# Side-chain substitutions in a nanobody against a SnoaL-like protein

A single phenylalanine stands out in the site considered here, on a SnoaL-like domain-containing protein from Bacteroidota. It belongs to a helix, and shares the surface with a few aliphatic side chains and many charged and polar ones.

Target sequence: MTTQQAIMTTQEVAARFNELAQQEKWFQIQEELFAGNVKSIDPVNSPYMGYAEGKEAVRQKGEEFVSRITDLHRAYTSEPIVTGNHFAVTRELEITVQPHGRIQMNEIMLYEVKDGQIISEQFFY

The binder is a nanobody with the starting sequence: QLQLVESGGGLVQAGGSMRLSCAASRNISDLPLGWHRQAPGKQRELVALIFGKYPSYADSVKGRFTISRDNTKNTVYLQMNSLKVEDTAVYYCAALDIQDIRKYWGQGTQVTVSS

Modelled complex:
Amino acid sequence: MTTQQAIMTTQEVAARFNELAQQEKWFQIQEELFAGNVKSIDPVNSPYMGYAEGKEAVRQKGEEFVSRITDLHRAYTSEPIVTGNHFAVTRELEITVQPHGRIQMNEIMLYEVKDGQIISEQFFY
Amino acid sequence: QLQLVESGGGLVQAGGSMRLSCAASRNISDLPLGWHRQAPGKQRELVALIFGKYPSYADSVKGRFTISRDNTKNTVYLQMNSLKVEDTAVYYCAALDIQDIRKYWGQGTQVTVSS
Repeated sequence: MTTQQAIMTTQEVAARFNELAQQEKWFQIQEELFAGNVKSIDPVNSPYMGYAEGKEAVRQKGEEFVSRITDLHRAYTSEPIVTGNHFAVTRELEITVQPHGRIQMNEIMLYEVKDGQIISEQFFY
Repeated sequence: QLQLVESGGGLVQAGGSMRLSCAASRNISDLPLGWHRQAPGKQRELVALIFGKYPSYADSVKGRFTISRDNTKNTVYLQMNSLKVEDTAVYYCAALDIQDIRKYWGQGTQVTVSS
């Protein structure tokens, strides 16, 4: 967070998130909106991804997963629902990814906002 | 809207090395990229993938092949070492455009490994 920028509300963060998410610009979301100490939390027994903390490690977690995708068949992200310091979307994703093959993931993605930045993302699937 | 052109294929003896290049018509820094191959009478199969700094490989080529890219030249490479006759195939470059839900393919380059 810099002193050059007005602190966004949670609603404003969710709106910018939505603008980028609808264009599948997931790494730009991380660059613009994630706090330096952000947490990225997958289900404890996920066969796909695990916990990461810190903006660089969270970026690397996403890049490693995308590096195994051979095909994208369908992607959908809902508009956000916003309350308090949180917003959430649903995401439906059908991909072919090594070593799992063709999979369909339907998830809730929950975001916590503090001081105009996302401080955690949590996935339910 | 994305064109991919492979080069660098040809004839090589078993045990030899070859480097394939794939030139893209526009910036590829944000795209998952890969190499696939198709041997005569077989289905096209994955060889290697890369996104960001993270490569991944089919088991059959691990330790022998290296995928890399140069974003300033919009080019992805496949360095193939310790080549085997079984590596003989047409090699295809591929790019996945996540935003458009689209996969682009090159025309292919022949690699022939002789014993």

All structures and binding effects described below come from computation rather than measurement. Residues are numbered sequentially along each chain, not by an antibody scheme. Each mutant is compared with the template, meaning the best design up to that point.

## L49V, F51W and Q99M

Combining L49V and F51W in CDR2 with Q99M in CDR3 makes predicted affinity fall sharply. In the template, the binder's Leu49 rests against target Ser67, Arg68 and Thr70, its Phe51 against target Phe27, Glu63, Val66 and Ser67, and its Gln99 only grazes the surface. The mutant cannot be placed reliably on the target, and no single substitution can be blamed.

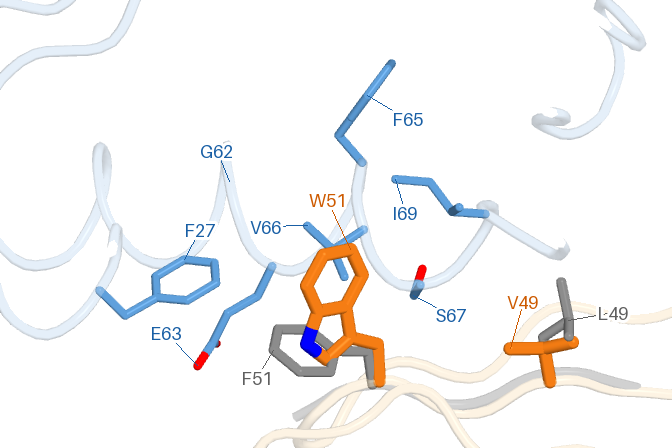
F51W and L49V overlaid on the template's pose near target Phe27, Val66 and Ser67, with old side chains gray, new ones orange and target residues blue. Dashes in these pictures mark polar contacts in a single prediction; a bond that most other predictions lack is treated as absent in the text.

## G52K

With G52K in CDR2, predicted affinity rises, and the mutant becomes the template. Glycine scarcely reaches target Glu63, whereas lysine packs against it. This added contact with an acidic residue may outweigh the nearby like charge of target Arg59, as well as the loss of two binder contacts with target Ser67: packing by Leu49 and a hydrogen bond from Ser56.

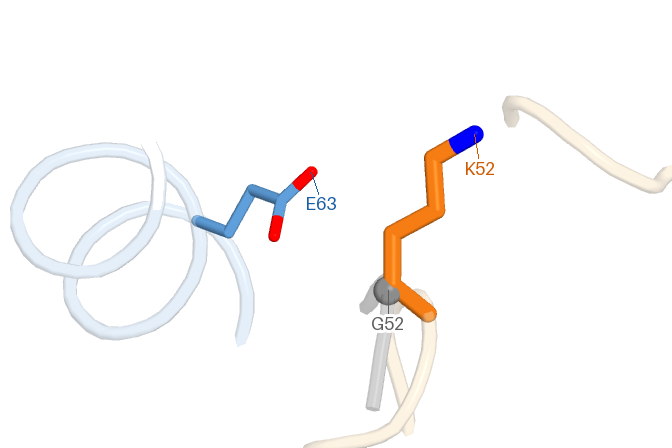
G52K beside target Glu63.

## I101K

Predicted affinity rises with I101K in CDR3, which is also carried forward. Isoleucine touches target Leu72; lysine keeps that contact and adds target Glu24. Its long carbon chain plausibly suits the leucine while its charge suits the acidic surroundings, although no salt bridge is modelled. Elsewhere, binder Gln99 gains target Lys25, while binder Tyr54 and Ile98 lose target Gln60 and Leu72, respectively.

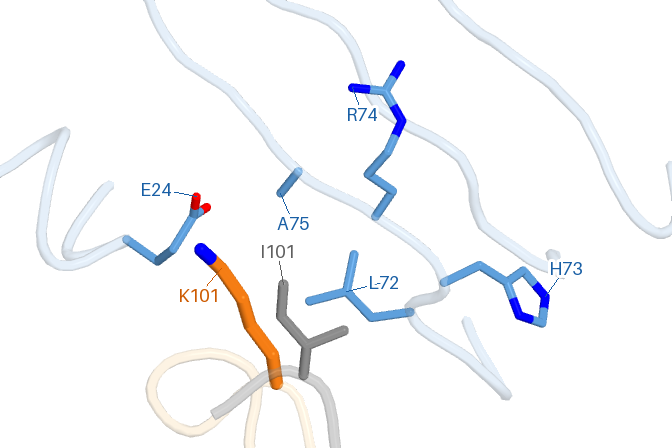
I101K with target Glu24, Leu72 and His73.

## L49Y

L49Y in CDR2 brings a large fall in predicted affinity. Leucine lies against target Arg68 and Thr70, but tyrosine retains only Thr70, and binder Tyr54 loses target Ser67. The ring may be too bulky for this junction of helix and strand, and new packing elsewhere on target Val66 and Asp71 does not compensate.

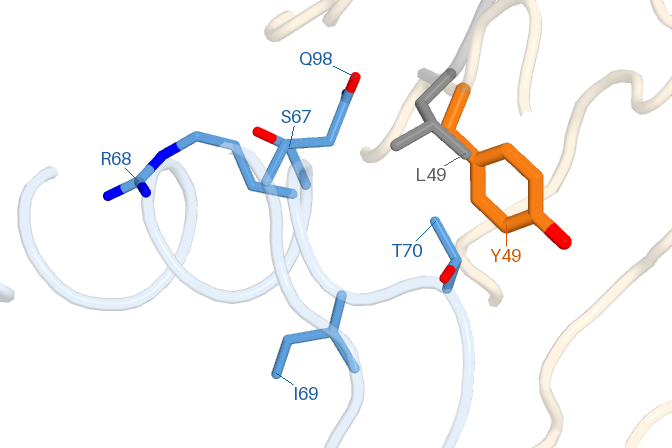
L49Y near target Ser67, Arg68 and Thr70.

## F51D

Predicted affinity falls steeply with F51D. The template's phenylalanine covers target Phe27, Glu63, Val66 and Ser67, whereas the mutant has no dependable bound arrangement. Aspartate would remove a broad nonpolar surface and put negative charge near Glu63, both probably costly.

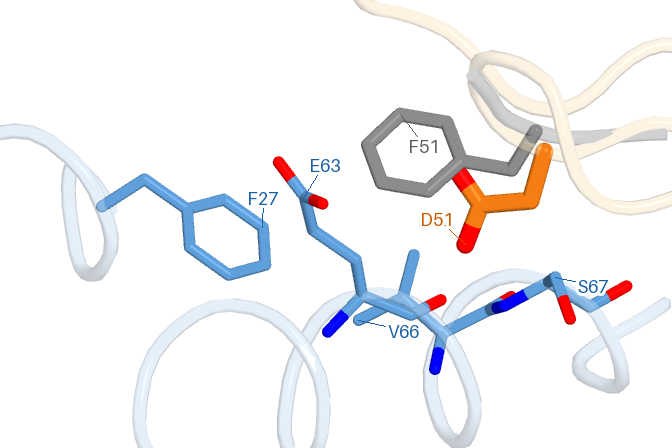
F51D superimposed on the template's pose, with target Phe27, Glu63, Val66 and Ser67.

## L49I

The substitution L49I lowers predicted affinity, though less than L49Y does. Isoleucine keeps target Arg68 and Thr70 and adds Ser67, which binder Tyr54 loses. Since leucine and isoleucine are isomers, the position appears sensitive to shape, with branching next to the backbone perhaps fitting less well.

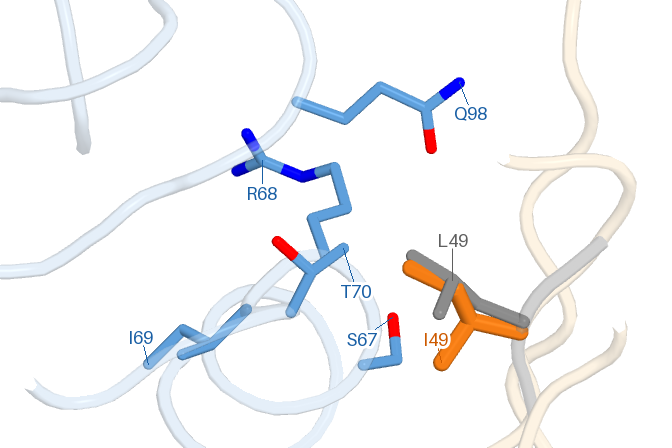
L49I alongside target Ser67, Arg68 and Thr70.

## K53N

K53N in CDR2 leaves predicted affinity essentially unchanged and is not adopted. Lysine only brushes target Gln60, and asparagine makes no persistent contact, suggesting that this side chain contributes little.

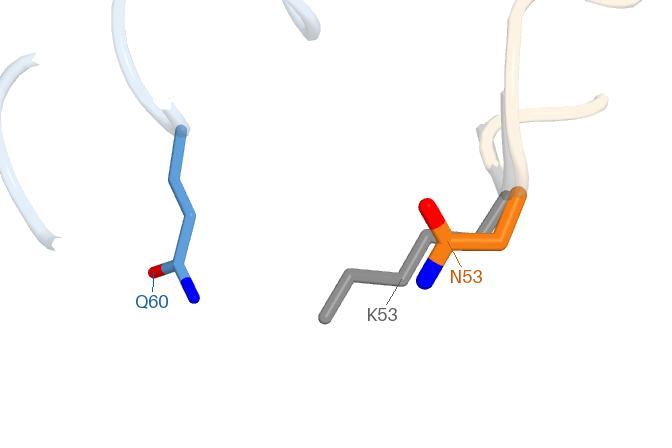
K53N and target Gln60.

## F51M

With F51M, predicted affinity falls sharply. The ring's packing around target Phe27 and Val66 gives way to a complex that cannot be modelled with confidence. Methionine is nonpolar but flexible, so hydrophobicity alone seems insufficient here.

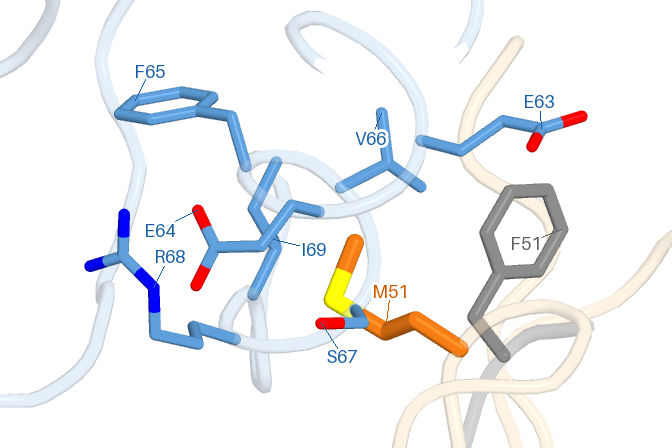
F51M laid onto the template's pose near target Glu63, Val66 and Ser67.

## P32I, Q99T and K103N

A large fall in predicted affinity follows P32I in CDR1 together with Q99T and K103N in CDR3. Binder Ile32 packs against target Val66 and Ile69, which proline hardly reaches, but binder Thr99 loosens the contact with target Lys25, and binder Lys52 loses target Glu63. Binder Asn103 keeps the hydrogen bond to the backbone of target Thr70, yet replaces the salt bridge to Asp71 with a hydrogen bond. Losing that charge pair is a plausible cause, though it is not tested alone.

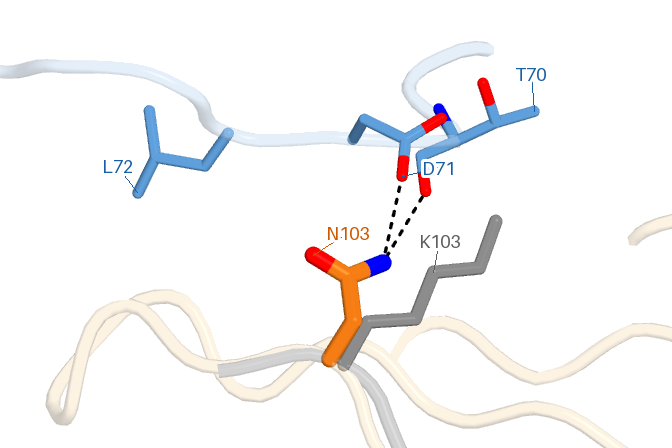
K103N with target Thr70, Asp71 and Leu72.

## I98F

Predicted affinity holds about level with I98F in CDR3, so the template stands. Isoleucine contacts target Glu24, whereas phenylalanine lies against target Ile69 and Leu72. Any benefit of these nonpolar partners may be offset at Glu24, with which binder Lys101 also loses contact.

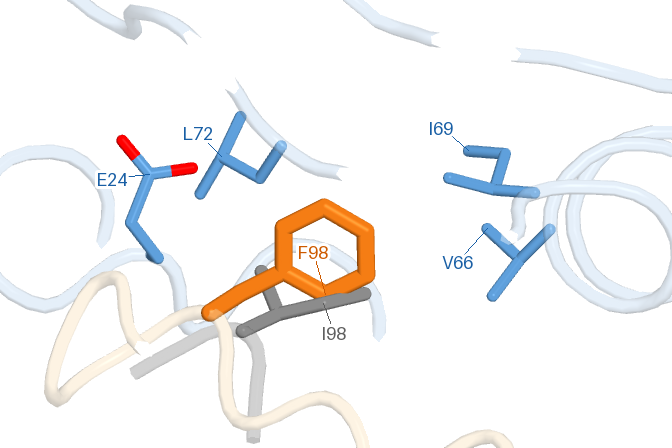
I98F among target Glu24, Val66, Ile69 and Leu72.

## Y54P

Y54P in CDR2 causes predicted affinity to fall steeply. Tyrosine lies along the target helix at Glu63, Glu64 and Ser67, and with proline no convincing complex emerges. Proline both removes the aromatic ring and constrains the backbone, and either effect could be responsible.

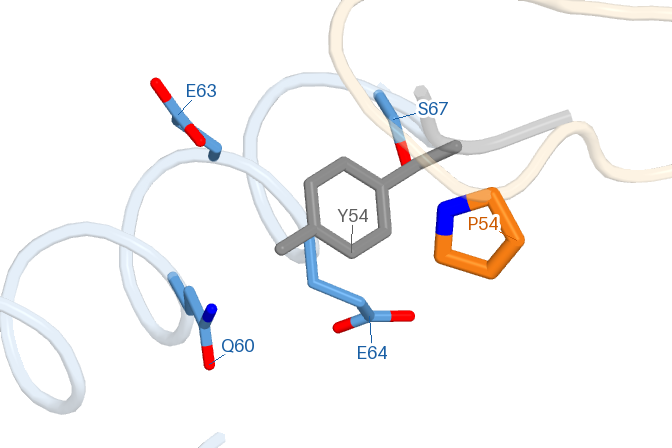
Y54P overlaid on the template's pose beside target Gln60, Glu63, Glu64 and Ser67.

## P32I, I98L and R102A

When P32I is combined with I98L and R102A in CDR3, predicted affinity rises, and all three enter the template. Binder Ile32 turns proline's glancing contact with target Val66 and Ile69 into packing, while position 98 exchanges target Glu24 for Val66 and Leu72. Neither arginine nor alanine at binder position 102 makes steady contact. Elsewhere, binder Leu96 gains target Thr70, and binder Gln99 loses target Lys25.

Better coverage of the aliphatic patch is a reasonable explanation, but the credit belongs to the group. The result also suggests that P32I is not the main liability in its earlier combination with Q99T and K103N.

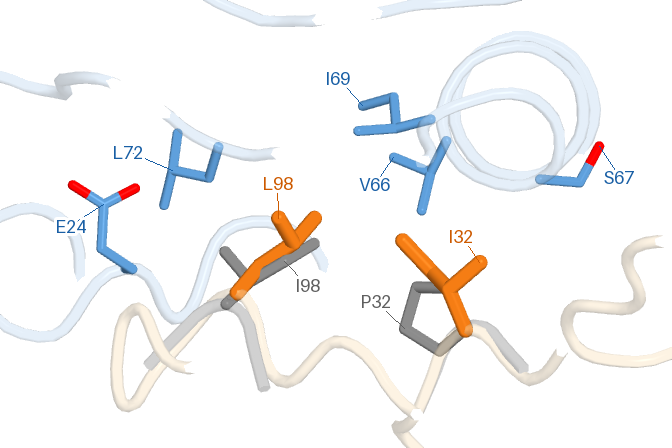
I98L and P32I with target Glu24, Val66, Ile69 and Leu72.

## F51L, L96D and K101I

Predicted affinity falls far below the template's with F51L, L96D and K101I. No reliable pose remains to compare with the old contacts. Besides removing the ring at binder position 51 and reversing I101K, the mutant replaces CDR3's Leu96, which packs against target Ile69, Thr70 and Asp71. Aspartate there might repel Asp71, but the three effects cannot be separated.

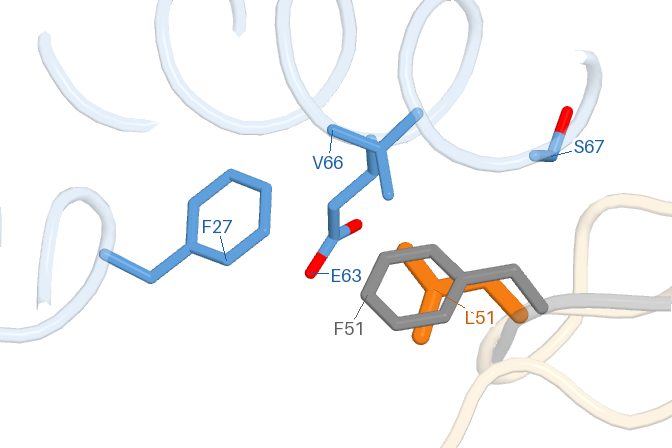
F51L near target Phe27, Glu63, Val66 and Ser67.

## F51W, Y54N and Q99N

Together, F51W, Y54N and Q99N lower predicted affinity greatly. Tryptophan touches the same target residues as phenylalanine, but binder Asn54 merely skims target Gln60, Glu63, Glu64 and Ser67, where tyrosine packs. Binder Asn99 likewise loosens the contact with target Glu24. The shorter side chains may explain the fall, although retained contacts do not show that tryptophan is harmless.

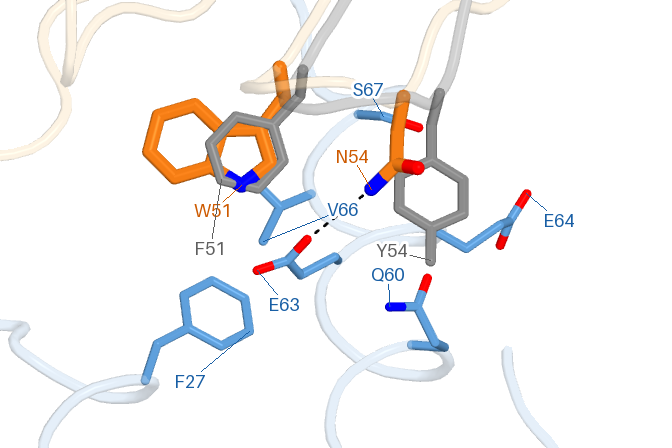
F51W and Y54N with target Phe27, Gln60, Glu63, Glu64, Val66 and Ser67.

## F51M on the current template

Introduced into the updated template, F51M again makes predicted affinity fall sharply. Without the ring against target Phe27 and Val66, the binder's placement is once more uncertain. The added packing from binder Ile32 and Leu98 apparently cannot stand in for it.

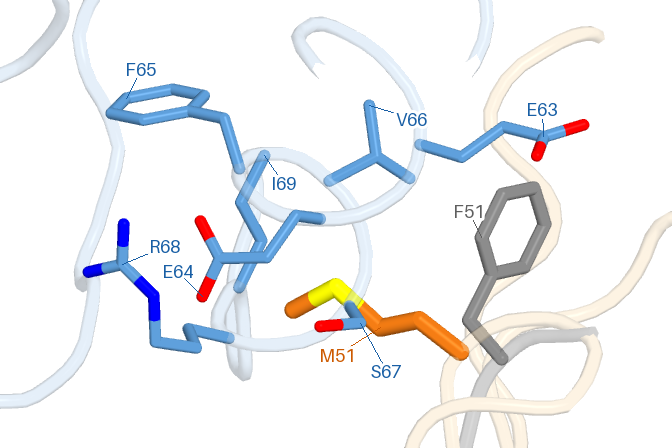
F51M superimposed on the current template's pose near target Glu63, Val66 and Ser67.

## F51L

F51L alone produces a large fall in predicted affinity. No trustworthy pose results, perhaps because leucine cannot span target Phe27, Glu63, Val66 and Ser67 as a flat ring does. This substitution could therefore account for the fall seen alongside L96D and K101I, leaving the cost of L96D unknown.

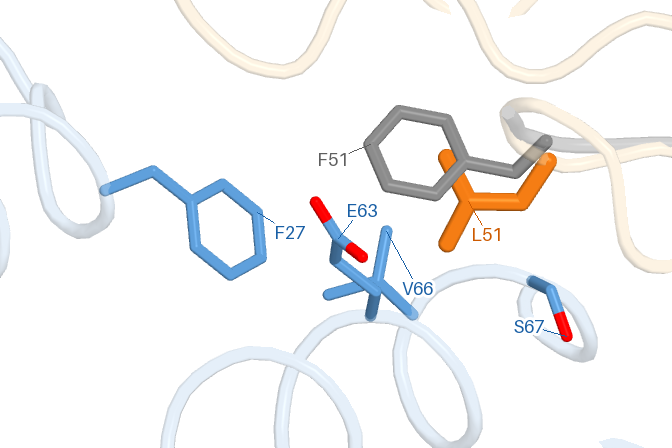
F51L laid onto the template's pose, with target Phe27, Glu63, Val66 and Ser67.

## L49W, L98Y and K103D

With L49W, L98Y and K103D, predicted affinity falls steeply. The mutant has no well-defined pose, so explanations rest on the template. Large rings replace the leucines that meet target Arg68 and Thr70 at one position and Val66 and Leu72 at the other, and the salt-bridge partner of target Asp71 becomes acidic. Crowding and repulsion may both contribute.

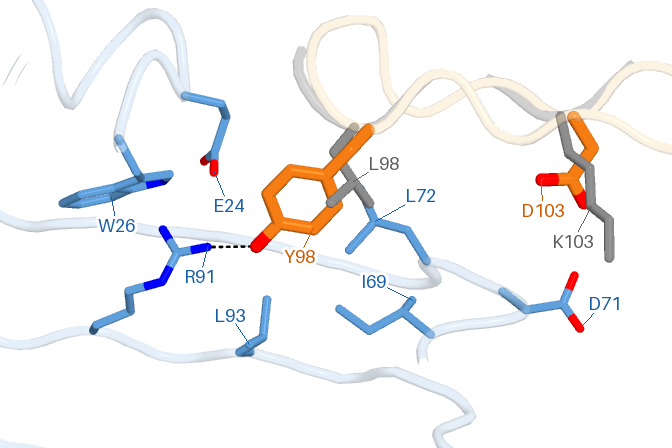
L98Y and K103D near target Glu24, Ile69, Asp71 and Leu72.

## L49K, K52S and Q99E

The mutant carrying L49K, K52S and Q99E shows a large fall in predicted affinity. Its position on the target is unresolved. In the template's arrangement, binder Lys49 would approach target Arg68 and binder Glu99 target Glu24, pairing like charges in both places. This might outweigh any relief from removing binder Lys52 near target Arg59.

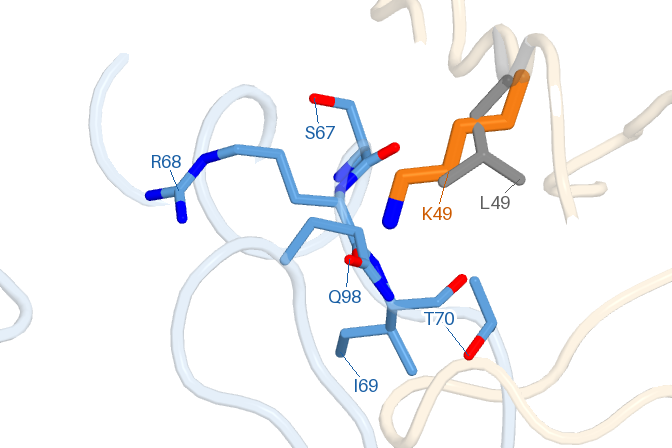
L49K overlaid on the template's pose beside target Ser67, Arg68 and Thr70.

## The final design and the target's preferences

The best design carries P32I, G52K, I98L, I101K and R102A. Its predicted affinity is far above that of the starting nanobody, and its interface is modelled with confidence.

Final sequence: QLQLVESGGGLVQAGGSMRLSCAASRNISDLILGWHRQAPGKQRELVALIFKKYPSYADSVKGRFTISRDNTKNTVYLQMNSLKVEDTAVYYCAALDLQDKAKYWGQGTQVTVSS

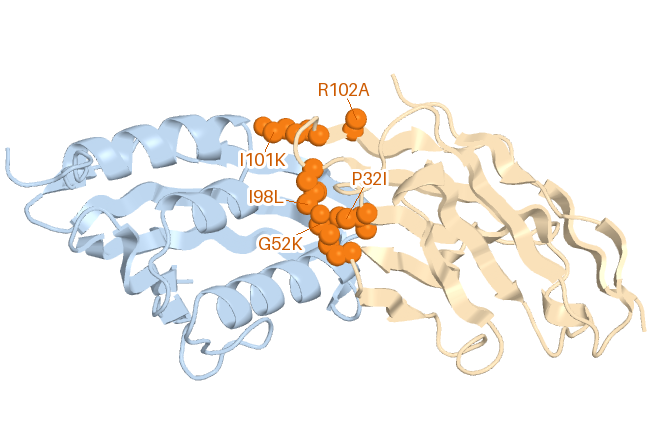
The final complex, with the target pale blue, the binder pale orange and side chains that differ from the start as orange spheres.

The predictions favor a binder anchored by CDR2, with Phe51 against target Phe27 and Val66, Tyr54 along the helix from target Gln60 to Ser67, and Leu49 against target Arg68 and Thr70. Aliphatic side chains at binder positions 32, 96 and 98 cover target Val66, Ile69 and Leu72. Framework Leu46, which is never varied, meets target Thr70 and Gln98.

Around this core, the predictions favor lysine near acidic target residues. Binder Lys101 reaches target Glu24, and binder Lys103 forms a salt bridge with target Asp71, though its contribution is never isolated. Lysine is also preferred to glycine at binder position 52, although its packing on target Glu63 does not persist in the final model.

The clearest substitutions to avoid, judged by predicted affinity, are aspartate, methionine or leucine at binder position 51, tyrosine or isoleucine at 49, and proline at 54. Combined mutants argue more tentatively against shortening binder Tyr54, or placing acidic side chains opposite target Glu24 and Asp71.